Mutating a helical minibinder against a VapC family toxin

The starting design is an 81-residue helical minibinder that lies against the C-terminal region of its target, a VapC family toxin from a type II toxin-antitoxin system of Oscillatoriales. None of these binders has been made or assayed; the structures and binding effects are all predictions.

Target sequence: MQALLDTNAFLFWTTNDLKLSSAARNLISNRQNEIFFSIVSAWEIVIKAQISKLSLPDSPEIYIPSRVSYYGFTPLEITMKDVLQIWHLETHHNDPFDRLLIAQAIVNNLPIITADSKFYLYDVTVIW

Starting binder sequence: QPMSEAEVAANVRRSIELALESEDDEEGLDYLAGAVNKLTGNRALAREERSQLYNEIGDKREAVRIFARIVEALLEARQRQ

Backbone model:
């Protein structure tokens, strides 16, 4: 099975946070699944760390590649098609990181692992 | 890869819960339209059902409750197939 992490699901997993649902934990821990980590989430993490809204045990330039490699996550690059898909999204979110993740999930036909209930408003499969 | 029947059911049931919990009646209708789209694969139908309920029922909280019952009936019908 293939799935896309949202930013918080990545952080909950890599910090062993109990906020990660059992369904999400089971999906991510199964090595037969291909779990994608988006460049959009990397960008969000960098910004939040720079403005002191996120505290990590290492700088993002160490934390992100080491955890992506260690857990075998597949990096997902952003494409022009992903960006243009945002044009077709309904206006339920104002957060541009979330809107771009949703667009990537639609374009790539990926379920998304997220605790954010607003993702249910879009034409994406939610796993939590 | 298409959603499994279990994934469809879980997503639809969660959307019903979120709609009934939401204090924003328009958001509640939006959750339920999303559920109809997941059940039918027909976004135009989902939007039409939302619009009809929004326009025809004066009490928007009651419109949400009616739509939730419709979505639940659709889910039950699908699960019998």
């Amino acid at each position: 099975m293939q799935a896309l992490l949202d930013t918080n699901a990545f952080l909950f997993w890599t910090t062993n946070d109990l906020k990660l649902s059992s369904a999400a934990r089971n999906l991510i821990s199964n090595r037969q699944n291909e779990i994608f980590f988006s460049i959009v989430s990397a960008w969000e993490i960098v910004i939040k760390a720079q403005i002191s809204k996120l505290s990590l045990p290492d700088s993002p330039e160490i934390y992100i590649p080491s955890r992506v490699s260690y857990y075998g996550f597949t990096p997902l690059e952003i494409t022009m098609k992903d960006v243009l898909q945002i044009w077709h999204l309904e206006t339920h979110h104002n957060d541009p990181f979330d809107r771009l993740l949703i667009a990537q999930a639609i374009v790539n036909n990926l379920p998304i692992i997220t605790a954010d209930s607003k993702f249910y408003l879009y034409d994406v499969t939610v796993i939590w | 890869q298409p959603m499994s029947e279990a994934e469809v059911a879980a997503n639809v049931r969660r959307s019903i819960e979120l709609a009934l919990e939401s204090e924003d009646d328009e958001e509640g209708l939006d959750y339920l339209a999303g559920a109809v789209n997941k059940l039918t694969g027909n976004r135009a139908l989902a939007r039409e059902e939302r619009s009809q309920l929004y326009n025809e029922i004066g009490d928007k909280r009651e419109a949400v409750r009616i739509f939730a019952r419709i979505v639940e009936a659709l889910l039950e019908a699908r699960q019998r197939q």

On the binder's first helix, Asn11, Arg14 and Leu18 gather around target Tyr120, and Asn11 hydrogen bonds to the backbone of target Val126. From the second helix, Tyr31 lies against target Tyr120 and Leu121, Asp30 meets target His92, and Asn37 and Lys38 hydrogen bond to the target loop carrying Asp123 and Val124. Arg43 and Arg47, on the third helix, form salt bridges with an acidic patch made by target Glu90 and Asp123. Near the binder's N-terminus, Met3 rests on target Thr125. Each step mutates the best design so far, called the parent.

Step 1. Y31S and K38T, both in the second helix, are together predicted to diminish binding sharply. In the parent, Tyr31 hydrogen bonds to target Ser117 and covers Tyr120 and Leu121, while binder Lys38 reaches the backbone of target Val124. The variant cannot be placed reliably. Both replacements are probably too short for these jobs, though their effects cannot be separated here.

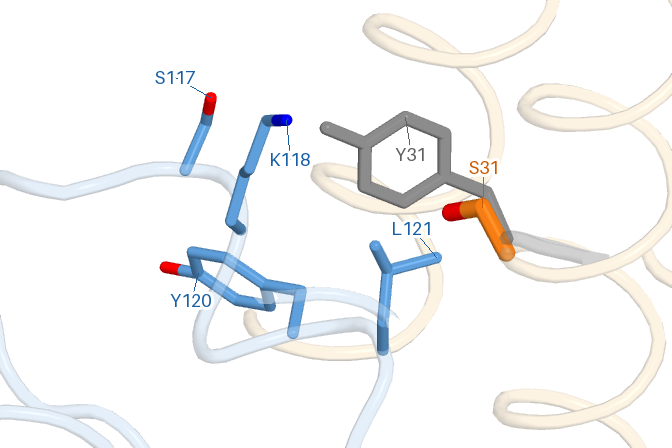
Y31S, with the variant overlaid on the parent's pose, showing the old side chain in gray, the new one in orange, and target Ser117, Lys118, Tyr120 and Leu121 in blue. The close-ups each come from a single predicted structure, whose polar contacts are dashed; the text follows the consensus of the predictions, so the two can differ.

Step 2. R14Y, in the first helix, is predicted to diminish binding greatly. Arg14 lies against target Tyr120, and with tyrosine in its place no convincing complex emerges. A flexible, cationic side chain may fit against that ring in a way that a rigid, neutral one cannot.

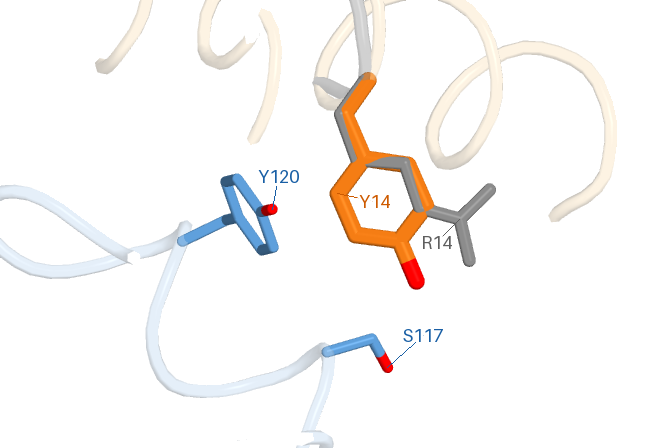
R14Y near target Ser117 and Tyr120, with the variant overlaid on the parent's pose.

Step 3. G34A in the second helix and G58P in a loop are predicted to boost binding, and this variant becomes the parent. Neither glycine has a steady contact with the target. Ala34 now sets its methyl group against target Leu121, and alanine also generally favors a helix more than glycine does. Pro58 stays off the interface, while binder Gln1 gains contact with target Gln2, including a hydrogen bond to its backbone. The added packing is a plausible cause, but a stiffer loop could also contribute.

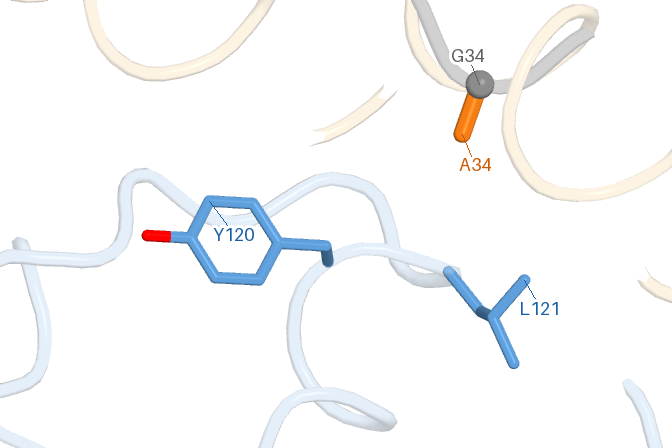
G34A beside target Tyr120 and Leu121.

Step 4. With Q1D, at the binder's N-terminus, predicted binding is essentially unchanged, so the parent stays. Asp1 gives up the hydrogen bond and packing with target Gln2 and only grazes target Asn109. Those interactions seem to be worth little, as is common at a mobile chain end.

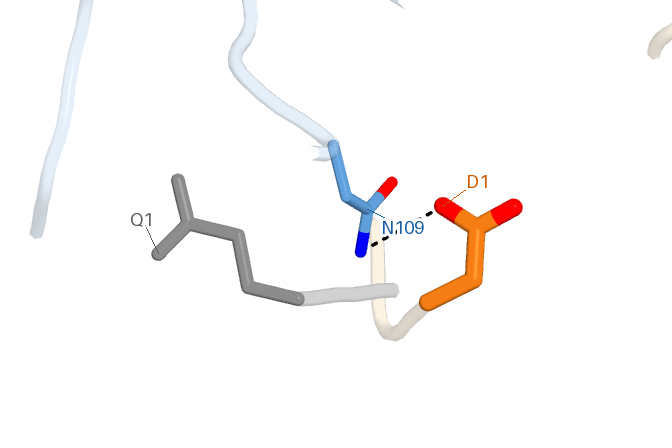
Q1D near target Asn109, with the parent overlaid on the variant's pose.

Step 5. Pairing S4D in the N-terminal loop with N11E in the first helix is predicted to diminish binding severely. Ser4 has no lasting target contact, whereas Asn11 nestles among target Tyr120, Thr125 and Val126 and bonds to the Val126 backbone. The variant has no dependable binding mode. Suspicion falls on putting a longer, charged side chain in that niche, although Asp4 may share the blame.

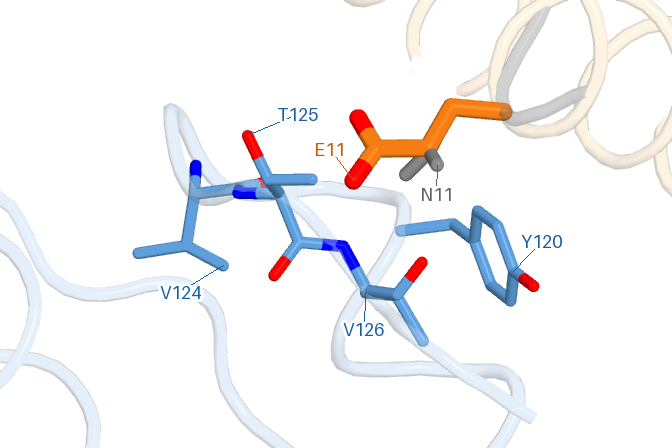
N11E among target Tyr120, Val124, Thr125 and Val126, with the variant superimposed on the parent's pose.

Step 6. N11V and R14W, about a helical turn apart, are predicted to diminish binding by a wide margin. Both original residues touch target Tyr120, and without them the binder's position is uncertain. Valine cannot make a side-chain hydrogen bond to target Val126, and tryptophan, like tyrosine in step 2, trades the arginine's charge for a rigid ring. Either could account for the loss.

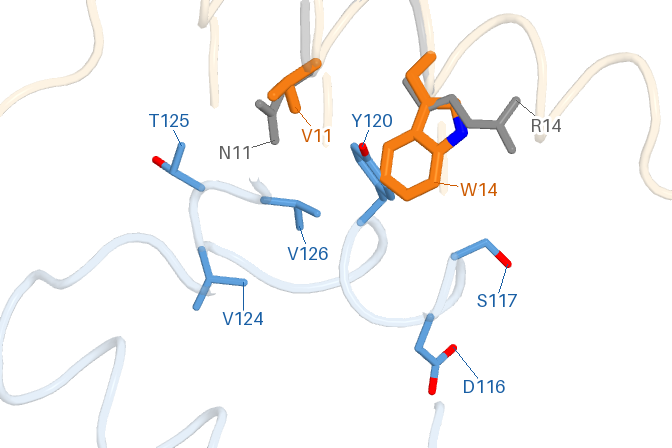
N11V and R14W near target Ser117, Tyr120, Thr125 and Val126, with the variant set on the parent's pose.

Step 7. The second-helix mutations E27A and K38L are predicted to diminish binding strongly. Glu27 only brushes target Lys118 and Leu121, but binder Lys38 hydrogen bonds to the backbone of target Tyr120 and Val124. Leucine has no side-chain donor to offer those carbonyls. That seems the likelier problem, though the modelled complex is too uncertain to confirm it.

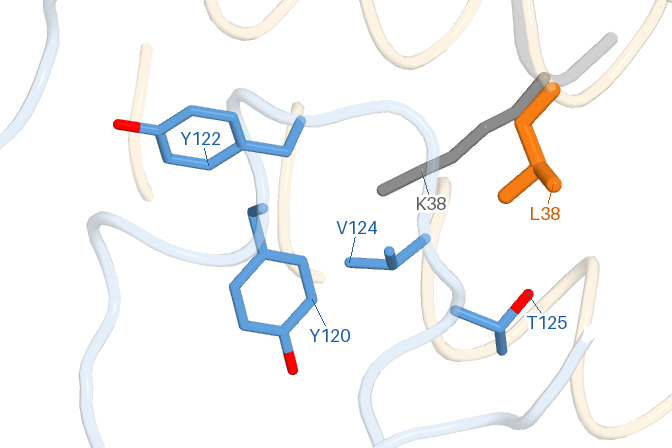
K38L beside target Tyr120, Tyr122, Val124 and Thr125.

Step 8. Q1T combined with N11W is predicted to diminish binding drastically, and no trustworthy pose results. Step 4 suggests that the contacts of binder Gln1 with target Gln2 are dispensable. That points to Trp11, whose indole is probably too bulky for the place asparagine occupies beside the target strand.

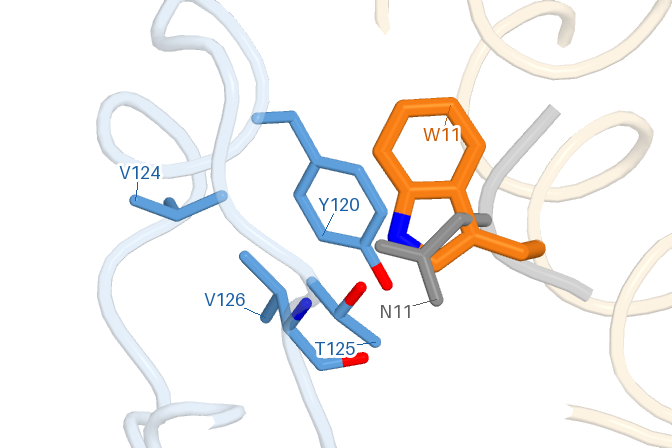
N11W with target Tyr120, Val124, Thr125 and Val126.

Step 9. E7L, early in the first helix, is predicted to boost binding greatly and is carried forward. Glu7 only skims target Met1 and Thr125, whereas Leu7 settles onto Thr125 and Ile127 of the target strand. The threonine methyl and the isoleucine offer a nonpolar surface, which leucine can presumably cover without the cost of stripping water from a carboxylate. The binder's N-terminus also rearranges: Met3 moves from target Thr125 to Met1, and binder Gln1 lets go of target Gln2.

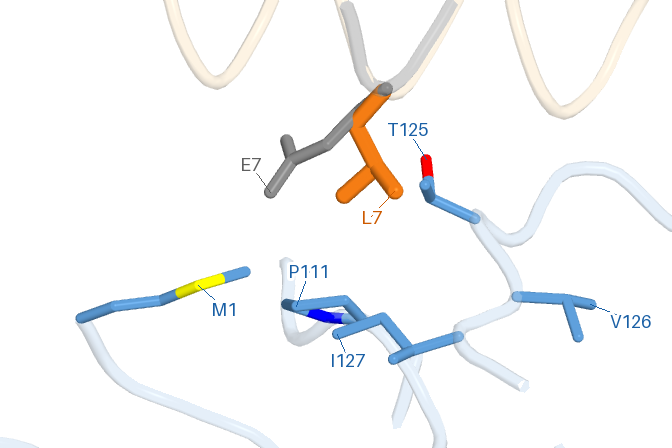
E7L with target Met1, Pro111, Thr125, Val126 and Ile127.

Step 10. N11E, this time with Q52R in the third helix, is predicted to diminish binding steeply. Position 52 has no steady target contact in either form. Glu11 keeps the asparagine's neighbors and even a hydrogen bond to the backbone of target Val126, so its own contacts do not explain the result. Binder Leu7, however, slips off target Thr125 and Ile127 onto Met1. The longer side chain may displace the helix, or its charge may be costly to bury.

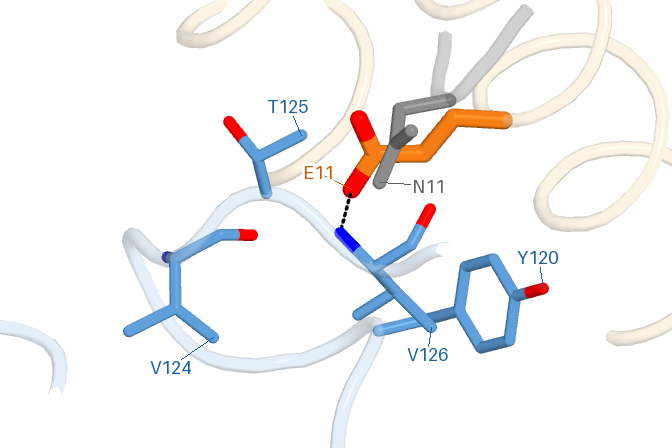
N11E beside target Tyr120, Val124, Thr125 and Val126.

Step 11. L18V in the first helix and K38E in the second are predicted to diminish binding heavily. In the parent, Leu18 touches target Ser117 and Tyr120, and binder Lys38 donates a hydrogen bond to the Tyr120 backbone. The variant finds no well-defined pose. A carboxylate is a poor partner for a backbone carbonyl and valine has less reach than leucine, so both may contribute.

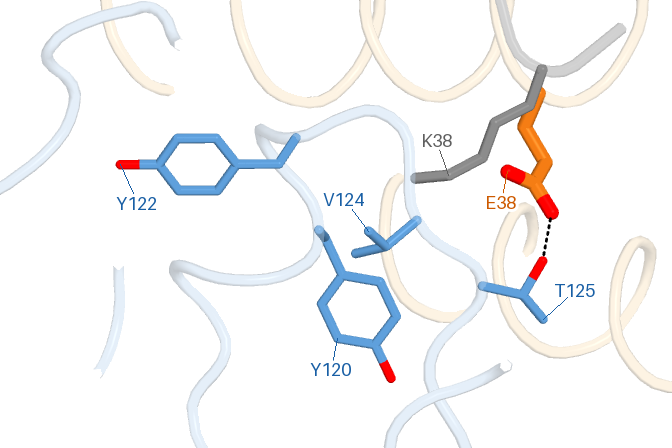
K38E near target Tyr120, Tyr122, Val124 and Thr125.

Step 12. Together, L7Q and N11L are predicted to diminish binding greatly. Gln7 loses hold of target Thr125 and Ile127, while Leu11 still sits among target Tyr120, Thr125 and Val126 but lacks the backbone hydrogen bond. Binder Met3 returns to target Thr125 and binder Tyr31 bonds to target Ser117, without making up the difference. The strand appears to prefer the parent's arrangement, nonpolar at position 7 and polar at 11.

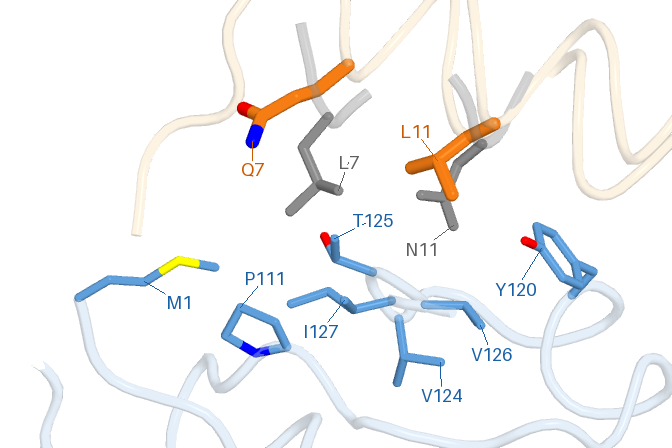
L7Q and N11L with target Tyr120, Thr125, Val126 and Ile127.

Step 13. Y31S, now on its own, is predicted to diminish binding sharply. Serine hardly reaches target Tyr120 and Leu121, which the tyrosine ring covers. The loss spreads along the helix: binder Ala34 leaves target Leu121 and binder Lys38 loses its bond to the Tyr120 backbone, although binder Glu27 moves against Leu121. The ring seems both to bury target surface and to keep the second helix seated.

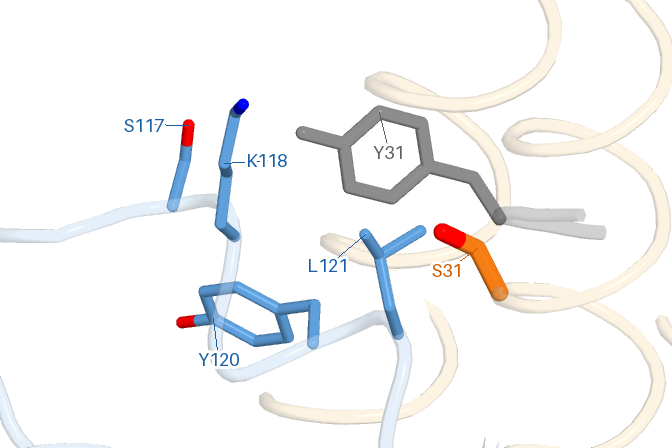
Y31S beside target Ser117, Lys118, Tyr120 and Leu121.

Step 14. M3I in the N-terminal loop and I66R in the fourth helix are predicted to boost binding, and both pass into the parent. Where Met3 touches target Met1, Ile3 lies on target Pro111 and Thr125, extending the nonpolar patch beside binder Leu7. Position 66 has no steady target contact before or after. Ile3 offers the more direct explanation, but an indirect benefit from Arg66 cannot be excluded.

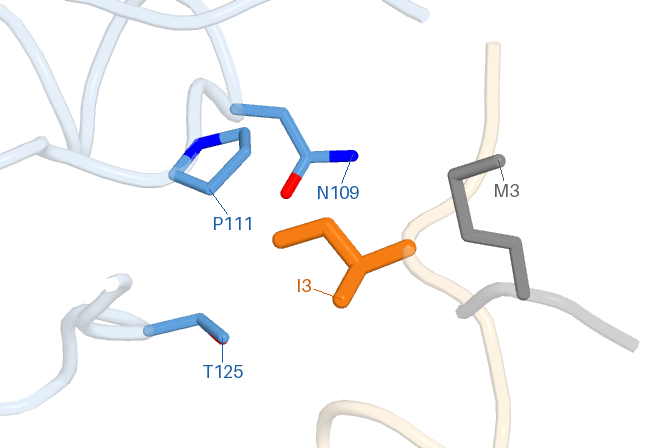
M3I near target Asn109, Pro111 and Thr125, with the parent overlaid on the variant's pose.

Step 15. L18I leaves predicted binding about where it is, and the parent keeps leucine. Ile18 loses contact with target Ser117 but stays against Tyr120, which suggests that the aromatic ring is the more important partner for this position.

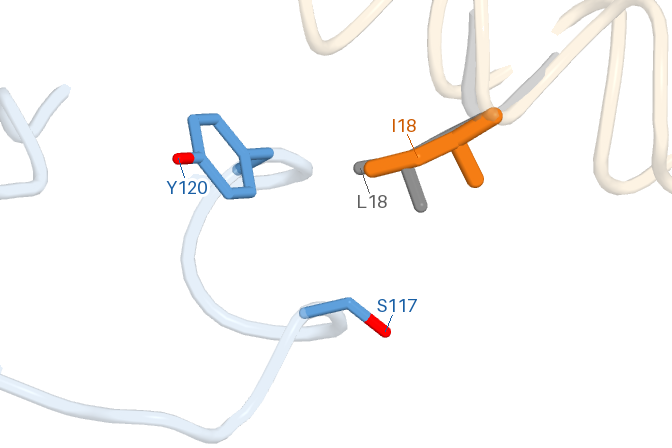
L18I beside target Ser117 and Tyr120.

Step 16. A34Y is predicted to diminish binding. Ala34 touches only target Leu121, while the tyrosine also reaches target Tyr122 and Asp123 and hydrogen bonds to the Leu121 backbone. Yet binder Lys38 loses its bond to the backbone of target Tyr120. The large ring may disturb the close approach of the second helix, costing more than its added contacts return.

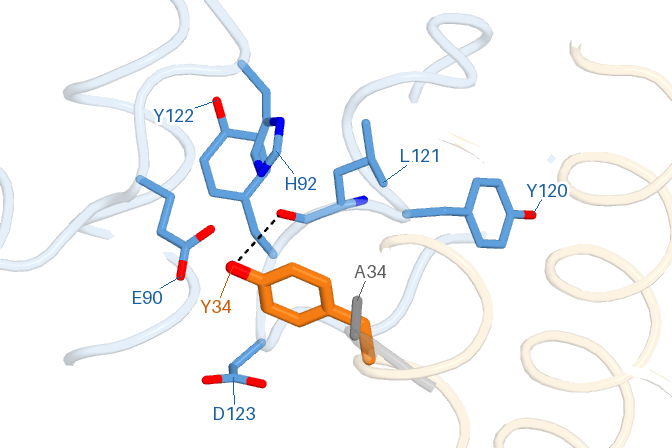
A34Y with target Glu90, His92, Tyr120, Leu121, Tyr122 and Asp123.

Step 17. Combining L18V with R47K in the third helix is predicted to diminish binding. Lys47 preserves the salt bridge to target Glu90. Val18 keeps target Ser117 but loses Tyr120, the reverse of isoleucine in step 15, and binder Lys38 loses a hydrogen bond to the backbone of target Tyr122. Falling short of Tyr120 is a reasonable explanation, though lysine may also be an imperfect substitute for arginine.

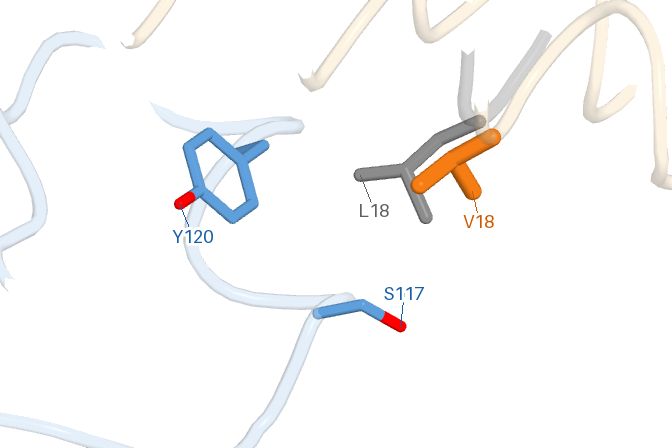
L18V beside target Ser117 and Tyr120.

Step 18. The first-helix mutations L7M and L18W are predicted to diminish binding, so the parent stands. Met7 retains target Thr125 and Ile127 and adds Met1 and Pro111, while binder Trp18 keeps target Ser117 and Tyr120. Binder Tyr31 also gains a hydrogen bond to target Ser117, and binder Arg43 a salt bridge to target Glu90. These contacts do not explain the decline; methionine's flexibility or tryptophan's bulk might.

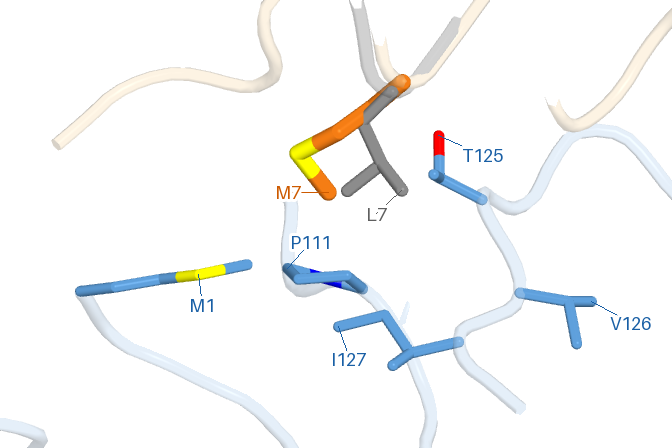
L7M with target Met1, Pro111, Thr125, Val126 and Ile127.

The best design overall is the one from step 14, carrying M3I, E7L, G34A, G58P and I66R. It is predicted to bind far better than the starting design, and its interface is modelled with confidence.

Final binder sequence: QPISEALVAANVRRSIELALESEDDEEGLDYLAAAVNKLTGNRALAREERSQLYNEIPDKREAVRRFARIVEALLEARQRQ

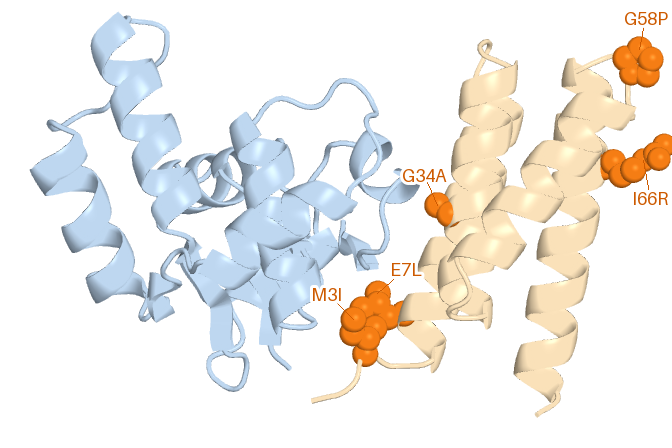
The final complex, with the target in pale blue, the binder in pale orange and the side chains that differ from the start as orange spheres.

The predictions favor a binder that surrounds target Tyr120 and Leu121 and covers the nearby strand. Around Tyr120 and Leu121, that means tyrosine at binder position 31, arginine at 14, leucine or isoleucine at 18, and a small residue such as alanine at 34. Over target Pro111, Thr125 and Ile127, they favor branched nonpolar side chains, most clearly Leu7 and probably Ile3.

The favored polar anchors address the target's backbone: binder Asn11 bonds to Val126, and binder Lys38 to Tyr120 and Tyr122. Every variant that replaces either anchor is predicted to bind far worse, although each also carries a second mutation. Around this core, binder Glu27, Arg43 and Arg47 pair with target Lys118, Asp123 and Glu90 respectively, but no step isolates their value. The changes to avoid, as computed, are a polar or acidic residue at binder position 7, an aromatic ring at 14 or 34, a short side chain at 31 and probably at 18, and an acidic or hydrophobic replacement at 11 or 38.